Researcher: The target is a bacterial VOC domain-containing protein, and this sequence may be only one domain of it: MNVQGFHHVAIQARDIERVTAFYRDLLGFPELARHPRPDGTLRSIWVGVPGGGFLAIEASSGEPEGRPFRHEHPGLLLLAFRIARSERDSVVSELTQAGVTLEHQTKWTVYVRDPEGNRVALSHHPED
The starting binder is a nanobody, numbered sequentially along the chain rather than by an antibody scheme: QVQLVESGGGSVQAGGSLRLSCVASGDTDSINLFGWFRQAPGKEREGVAALNTRSGSTYYADSVKGRFTVSLDNAKNTVYLQMNSLKPEDTALYYCAALVGRSYLYLNPSIYDYWGQGTQVTVSA
Structures and outcomes alike are computed, so each effect on binding discussed here is a prediction from an interface score, not a laboratory result. The first candidate combines two substitutions, Ser55 to Tyr in CDR2 and Ser103 to Gly in CDR3. How does it fare?

Modeller: It outperforms the starting design in silico, so both substitutions are carried forward. The binder's Ser55 makes only slight contact with the target's Arg24 and Asp25, while Tyr55 packs against target Arg24 and Glu31. At 103, the serine's hydrogen bond to the backbone of target Ala98 disappears, and glycine just grazes Asp25. Binder Ser57 also gains a hydrogen bond to target Arg34. The larger aromatic surface at 55 probably helps, but the pair is not separated.

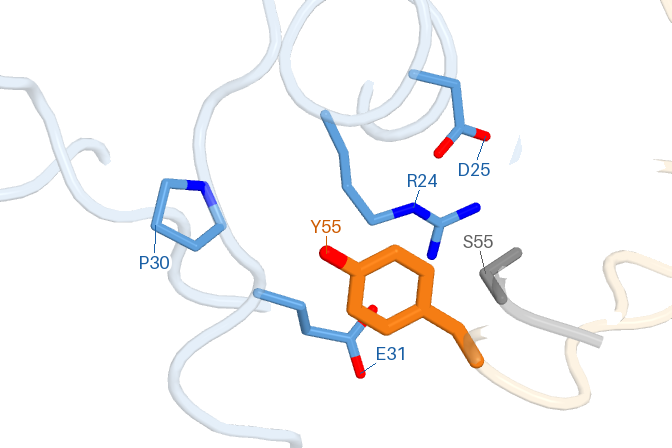
Ser55 to Tyr in the binder, with target residues Arg24, Asp25, Pro30 and Glu31; the old side chain is gray, the new one orange and the target blue. These views use one predicted model apiece and draw its polar contacts as dashes; some don't hold up in repeat predictions, and the text doesn't count them.

Researcher: Next, in CDR2, Tyr55 to Trp comes together with Ser57 to Lys. Does a bigger ring plus a positive charge suit this region?

Modeller: The modelled interface deteriorates sharply, and the running best stays as it is. There, Tyr55 lies against target Arg24 and Glu31, and Ser57 hydrogen-bonds to target Arg24 and Arg34. The model finds no reliable placement for the variant, so its new contacts cannot be read. A likely contributor is charge: Lys57 would bring a positive group to a spot lined by two target arginines. The share owed to Trp55 remains unknown.

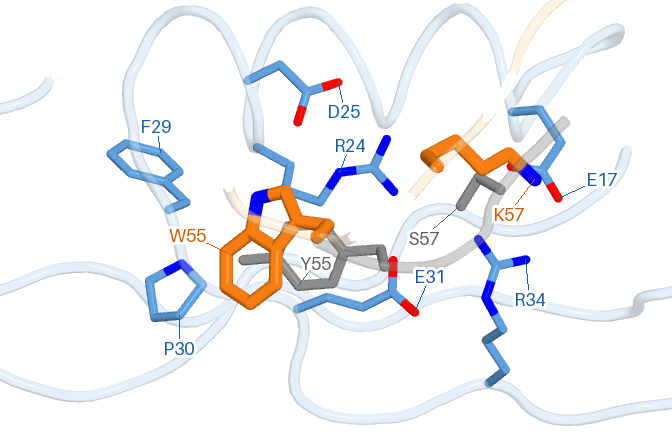
Tyr55 to Trp and Ser57 to Lys in the binder, near target residues Arg24, Glu31 and Arg34.

Researcher: Now a single substitution in CDR3, Leu105 to Asp. What does swapping a greasy side chain for an acidic one do?

Modeller: It is superior by the score, and Asp105 joins the running best. Leu105 only brushes target Arg18 and Ala98, whereas Asp105 forms a salt bridge with target Arg18. Opposite charges plausibly account for the gain, since nothing else is changed. Other contacts shift too: binder Arg102 picks up a salt bridge with target Glu94, while Tyr59 loses its hydrogen bond to target Arg24 and Tyr106 no longer packs against target Asp25.

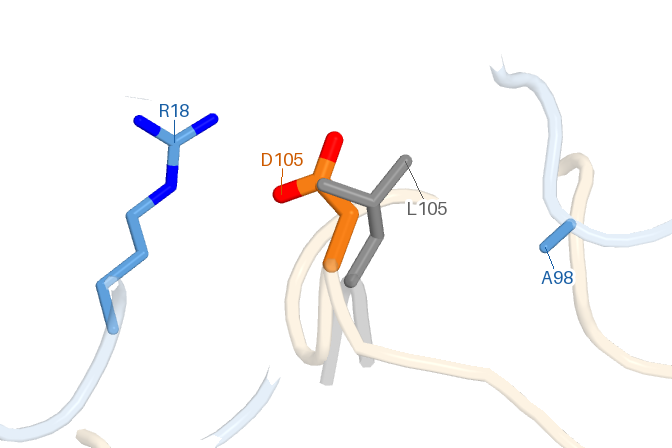
Leu105 to Asp in the binder, facing target residues Arg18 and Ala98.

Researcher: If an acid is possible at 105, consider the longer one: Asp105 to Glu, alone.

Modeller: This candidate comes out behind in the prediction, so Asp105 is kept. Both side chains form the salt bridge with target Arg18, and both carry the same charge. The listed contacts therefore don't explain the loss. Glutamate's extra length may fit less well here, but that is only an inference.

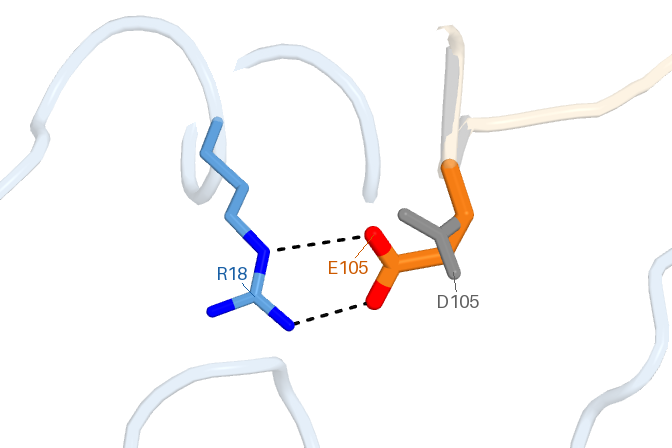
Asp105 to Glu in the binder, with target residue Arg18.

Researcher: The following candidate returns to Tyr55 to Trp, this time paired with Tyr104 to Thr in CDR3.

Modeller: It is computed to be strongly unfavorable, and neither substitution is kept. Tyr104 in the running best sits among target Ala21, Phe22, Leu26, Val100 and Pro115, a largely nonpolar patch. Threonine is much smaller and has no aromatic ring, so it probably cannot fill that patch as well. The variant has no dependable modelled pose, though, and Trp55 is changed alongside it, so the blame cannot be divided.

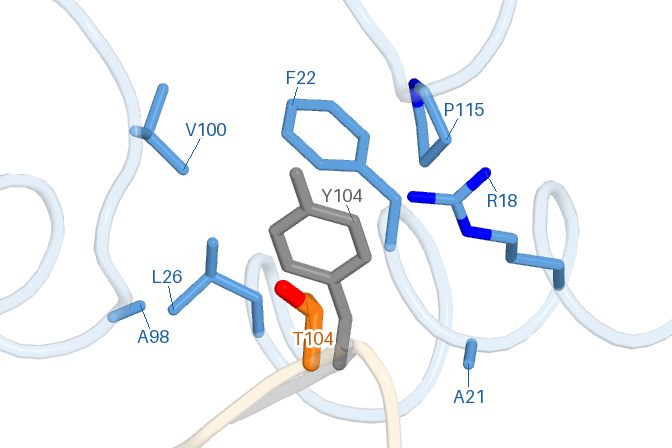
Tyr104 to Thr in the binder, with target residues Ala21, Phe22, Leu26, Val100 and Pro115.

Researcher: Back in CDR2, take Asn52 to Leu with Tyr55 to Asn.

Modeller: The candidate underperforms in silico by a wide margin; the running best is unchanged. Its Asn52 hydrogen-bonds to target Asp25, and its Tyr55 packs on target Arg24 and Glu31. Leucine's side chain cannot form a hydrogen bond, which may cost the contact with Asp25, and Asn55 gives up the aromatic ring. Where the new side chains would settle is not predicted with any confidence, and the two effects are not isolated.

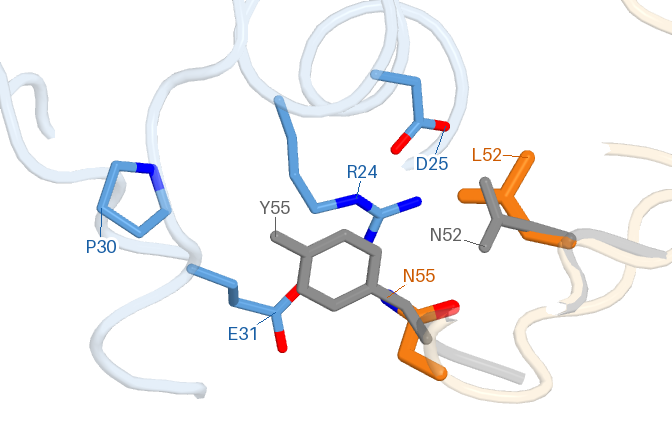
Asn52 to Leu and Tyr55 to Asn in the binder, laid onto the earlier design's pose near target residues Arg24, Asp25 and Glu31.

Researcher: What about a polar choice at 52 and no side chain at 55, meaning Asn52 to Asp with Tyr55 to Gly?

Modeller: Again it falls far behind in the prediction, so Asn52 and Tyr55 both remain. Asn52 is the partner of target Asp25, and an aspartate there would set two negative charges near each other, a plausible source of repulsion. Gly55 also removes everything that Tyr55 lays against target Arg24 and Glu31. The pose is too uncertain to say which change matters more.

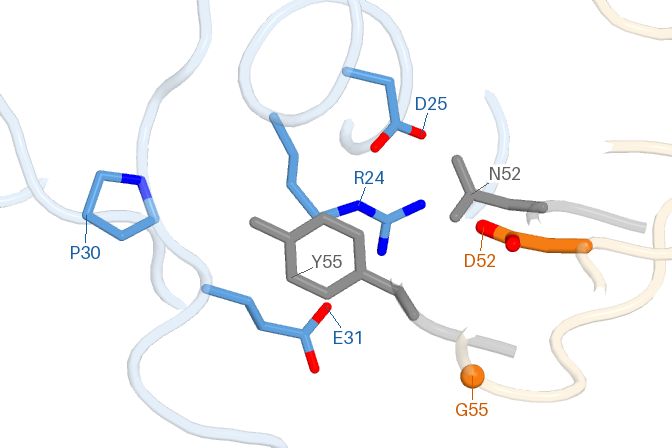
Asn52 to Asp and Tyr55 to Gly in the binder, with target residues Arg24, Asp25 and Glu31.

Researcher: Then a triple change in CDR3: Arg102 to Gln, Gly103 to Ser and Asp105 to Gln.

Modeller: By the score it is greatly inferior, and all three substitutions are dropped. In the running best, Arg102 bridges to target Glu94, hydrogen-bonds to the backbone of target Asp25 and packs against target Leu26, while Asp105 pairs with target Arg18. Glutamine is polar but neutral, so both salt bridges would be lost, a probable reason for the drop. Gly103 touches its neighbors only lightly, and the effect of Ser103 can't be singled out. No trustworthy pose emerges for the variant.

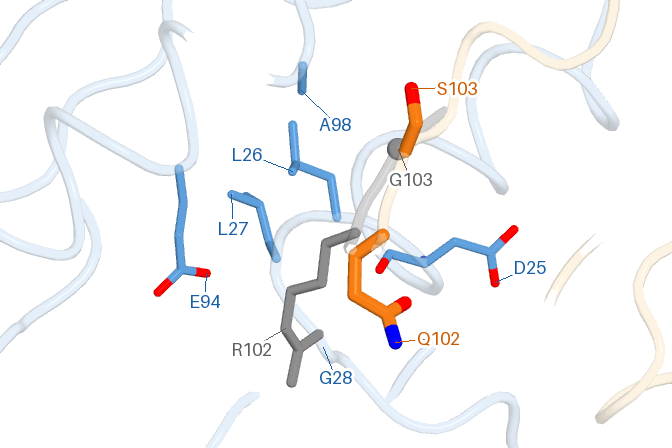
Arg102 to Gln and Gly103 to Ser in the binder, with target residues Asp25, Leu26, Glu94 and Ala98.

Researcher: Two CDR2 positions change next: Ser57 to Asp and Tyr59 to Val.

Modeller: The modelled interface improves, and both substitutions are carried forward. Ser57 has a hydrogen bond to target Arg24; Asp57 has salt bridges with target Arg24 and Arg34. The negative charge between two arginines is the likely benefit. Meanwhile Tyr59, which packs on target Arg18, gives way to a valine with no lasting contact, so the gain arrives despite a loss there.

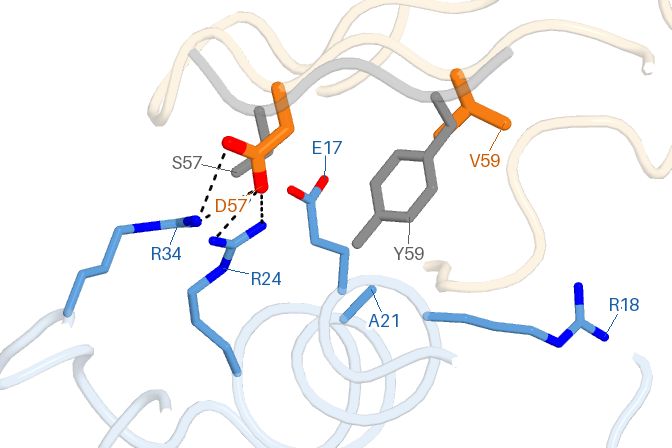
Ser57 to Asp and Tyr59 to Val in the binder, with target residues Glu17, Arg18, Arg24 and Arg34.

Researcher: Does it help to restore the ring, Val59 to Tyr, together with Ile111 to Met in CDR3?

Modeller: No, this candidate is inferior by the score, so Val59 and Ile111 stay for now. The contacts look no poorer: Tyr59 packs on target Glu17, Met111 keeps the isoleucine's packing on target Ala98, and binder Tyr104 gains packing on target Val100. They don't explain the result, and the pair leaves the responsible substitution open.

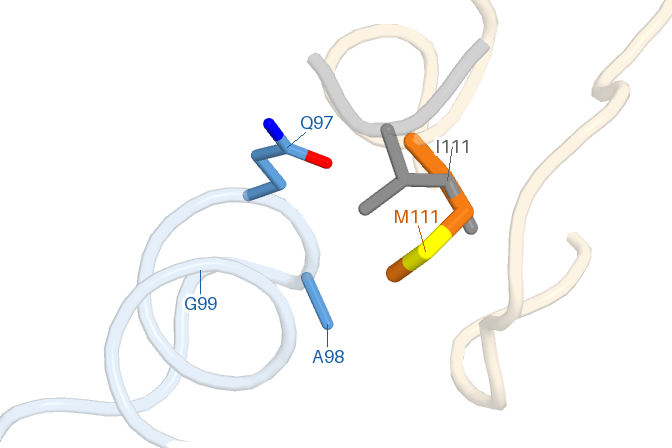
Ile111 to Met in the binder, with target residues Gln97, Ala98 and Gly99.

Researcher: Val59 to Tyr appears again, now with Tyr106 to Thr and Asp113 to Asn, both in CDR3.

Modeller: This version comes out ahead in the prediction, and all three substitutions enter the running best. Tyr59 rests on target Glu17. Tyr106 packs on target Ala21 and hydrogen-bonds to target Arg24 and Asp25, yet Thr106 holds no stable contact; position 113 touches nothing before or after. Losing contacts while improving is not something the contact list explains, and the credit can't be assigned to any one of the three.

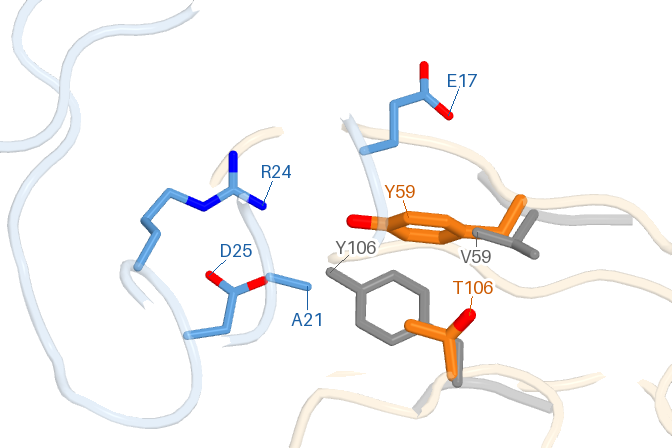
Val59 to Tyr and Tyr106 to Thr in the binder, with target residues Glu17, Ala21, Arg24 and Asp25.

Researcher: Another triple: Tyr59 to Trp, Arg102 to Tyr and Gly103 to Asp.

Modeller: It is computed to be highly unfavorable, and the running best stands. Arg102 there pairs with target Glu94, hydrogen-bonds to the backbone of target Leu26 and packs on that same residue. Tyrosine lacks the positive charge needed for the Glu94 pairing, a reasonable partial explanation. Tyr59's packing on target Glu17 and Gly103's light touches are disturbed as well, and with no settled pose the three effects stay tangled.

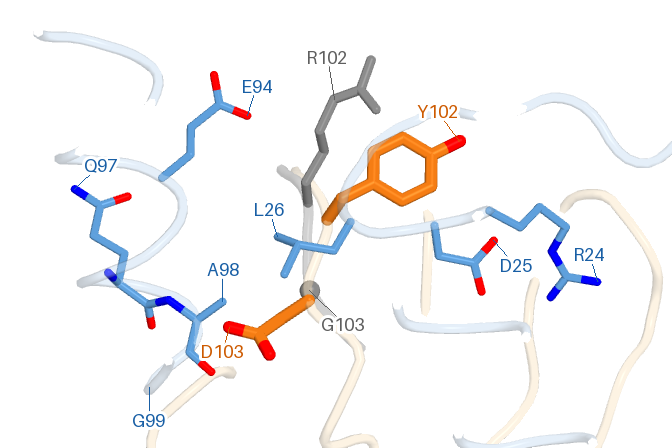
Arg102 to Tyr and Gly103 to Asp in the binder, laid onto the earlier design's pose near target residues Asp25, Leu26, Glu94 and Ala98.

Researcher: Consider a large aromatic at 52, Asn52 to Trp, with Leu107 to Tyr in CDR3.

Modeller: The pair underperforms in silico, though not drastically, and is not kept. Asn52's hydrogen bond to target Asp25 is replaced by Trp52 packing on target Ala21 and Asp25. Position 107 has no steady contact either way, and Tyr59 gains a hydrogen bond to the backbone of target Glu17. Perhaps the added bulk doesn't repay the lost polar contact, but Tyr107 may also play a part.

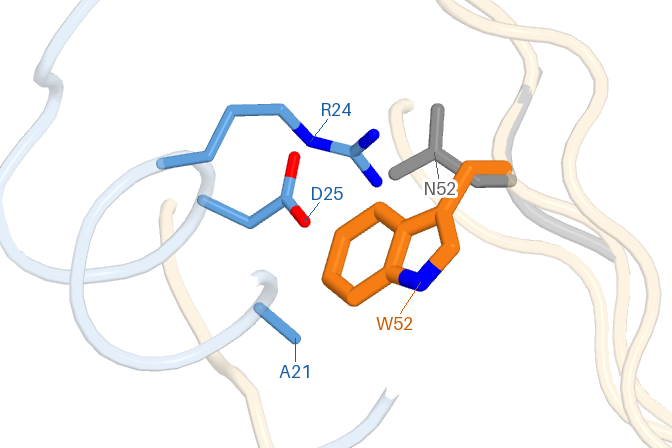
Asn52 to Trp in the binder, with target residues Ala21, Arg24 and Asp25.

Researcher: Now one substitution in each loop: Asp57 to Tyr and Arg102 to Ser.

Modeller: The prediction puts it far behind, so Asp57 and Arg102 are retained. Asp57 bridges to target Arg24 and Arg34, although it also sits near the like-charged target Glu31; Arg102 bridges to target Glu94. Both replacements are neutral, so the loss of charge pairing on two sides is a fair inference. The variant's own pose is unreliable, and neither change is tested alone.

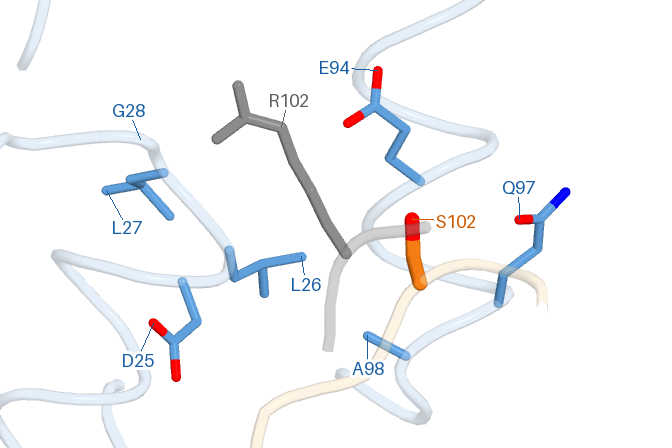
Arg102 to Ser in the binder, with target residues Asp25, Leu26, Glu94 and Ala98.

Researcher: The next candidate looks milder: Thr58 to Asp in CDR2 and Gly103 to Ala in CDR3.

Modeller: Yet the modelled interface deteriorates heavily, and neither is adopted. Position 58 has no steady target contact in either version. Gly103 lightly touches target Ala21, Asp25, Leu26 and Ala98, and Ala103 loses only the last of these. Such small differences don't account for so large a fall.

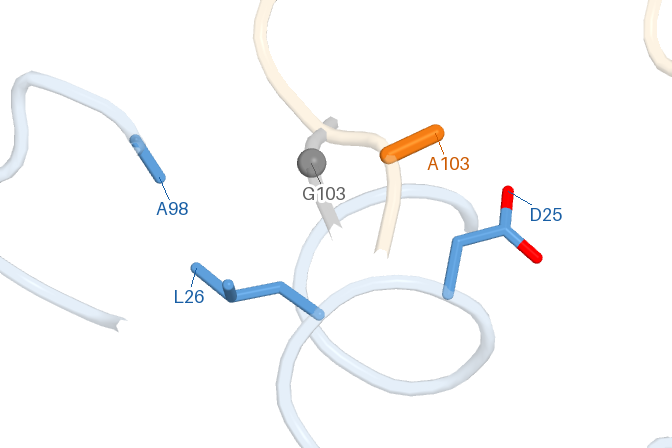
Gly103 to Ala in the binder, with target residues Asp25, Leu26 and Ala98.

Researcher: And Asn52 to Gln with Asp57 to Leu, both in CDR2?

Modeller: This one is inferior by a large margin, leaving the running best intact. Gln52 preserves the hydrogen bond to target Asp25, but Leu57 merely skims target Glu17, Arg24 and Arg34 where Asp57 has salt bridges to both arginines. Tyr59 also loses its packing on target Glu17. The missing negative charge at 57 is the likelier cause, without being proven.

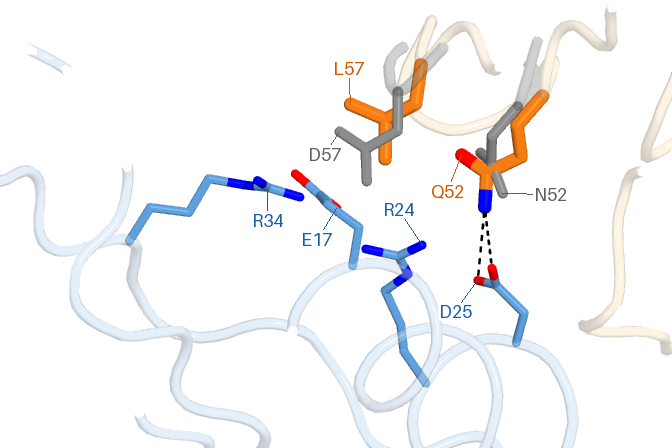
Asn52 to Gln and Asp57 to Leu in the binder, with target residues Glu17, Arg24, Asp25 and Arg34.

Researcher: Which design finishes as the overall best?

Modeller: The one from the candidate that restores Tyr59 and introduces Thr106 and Asn113. It is predicted to be far better than the start, from which it differs by Tyr55, Asp57, Gly103, Asp105, Thr106 and Asn113.
The final binder sequence: QVQLVESGGGSVQAGGSLRLSCVASGDTDSINLFGWFRQAPGKEREGVAALNTRYGDTYYADSVKGRFTVSLDNAKNTVYLQMNSLKPEDTALYYCAALVGRGYDTLNPSIYNYWGQGTQVTVSA

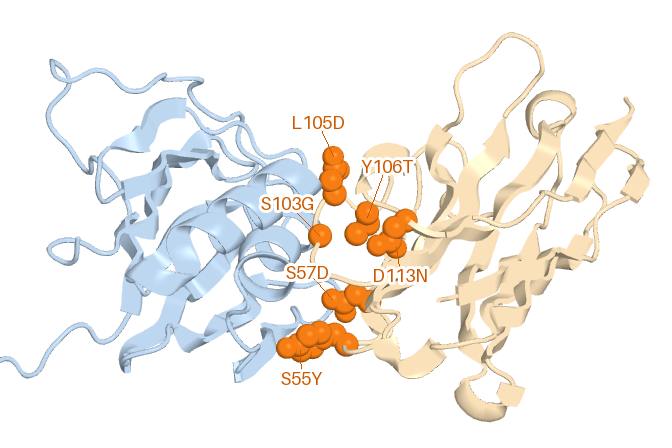
The whole final complex, with the target pale blue, the binder pale orange and the side chains that differ from the start shown as orange spheres.

Researcher: What, then, does this target want from a binder?

Modeller: Above all, the predictions favor charges that complement its own. An acid at 105 meets target Arg18, with aspartate preferred to glutamate in a direct comparison. Asp57 faces target Arg24 and Arg34; lysine, tyrosine and leucine at 57 all appear in much weaker candidates, though always with a partner change. Arg102 answers target Glu94, and every candidate with a neutral residue there falls far behind, again in combination.

Tyrosine is favored at 55 and 104, beside target Arg24 and Glu31 and in the nonpolar patch around Phe22 and Leu26, respectively. Asn52 suits target Asp25, and no replacement tried there comes out ahead. Gly103 is best left small, since serine, aspartate and alanine all occur in losing sets. Position 59 is less clear: valine and tyrosine each appear in an improved design.

What to avoid is positive charge by the arginines, negative charge by Asp25, and the loss of the ring at 55 or 104. Contact counting also has limits: Thr106 arrives in a better design while touching nothing steadily, so single substitutions there would teach more.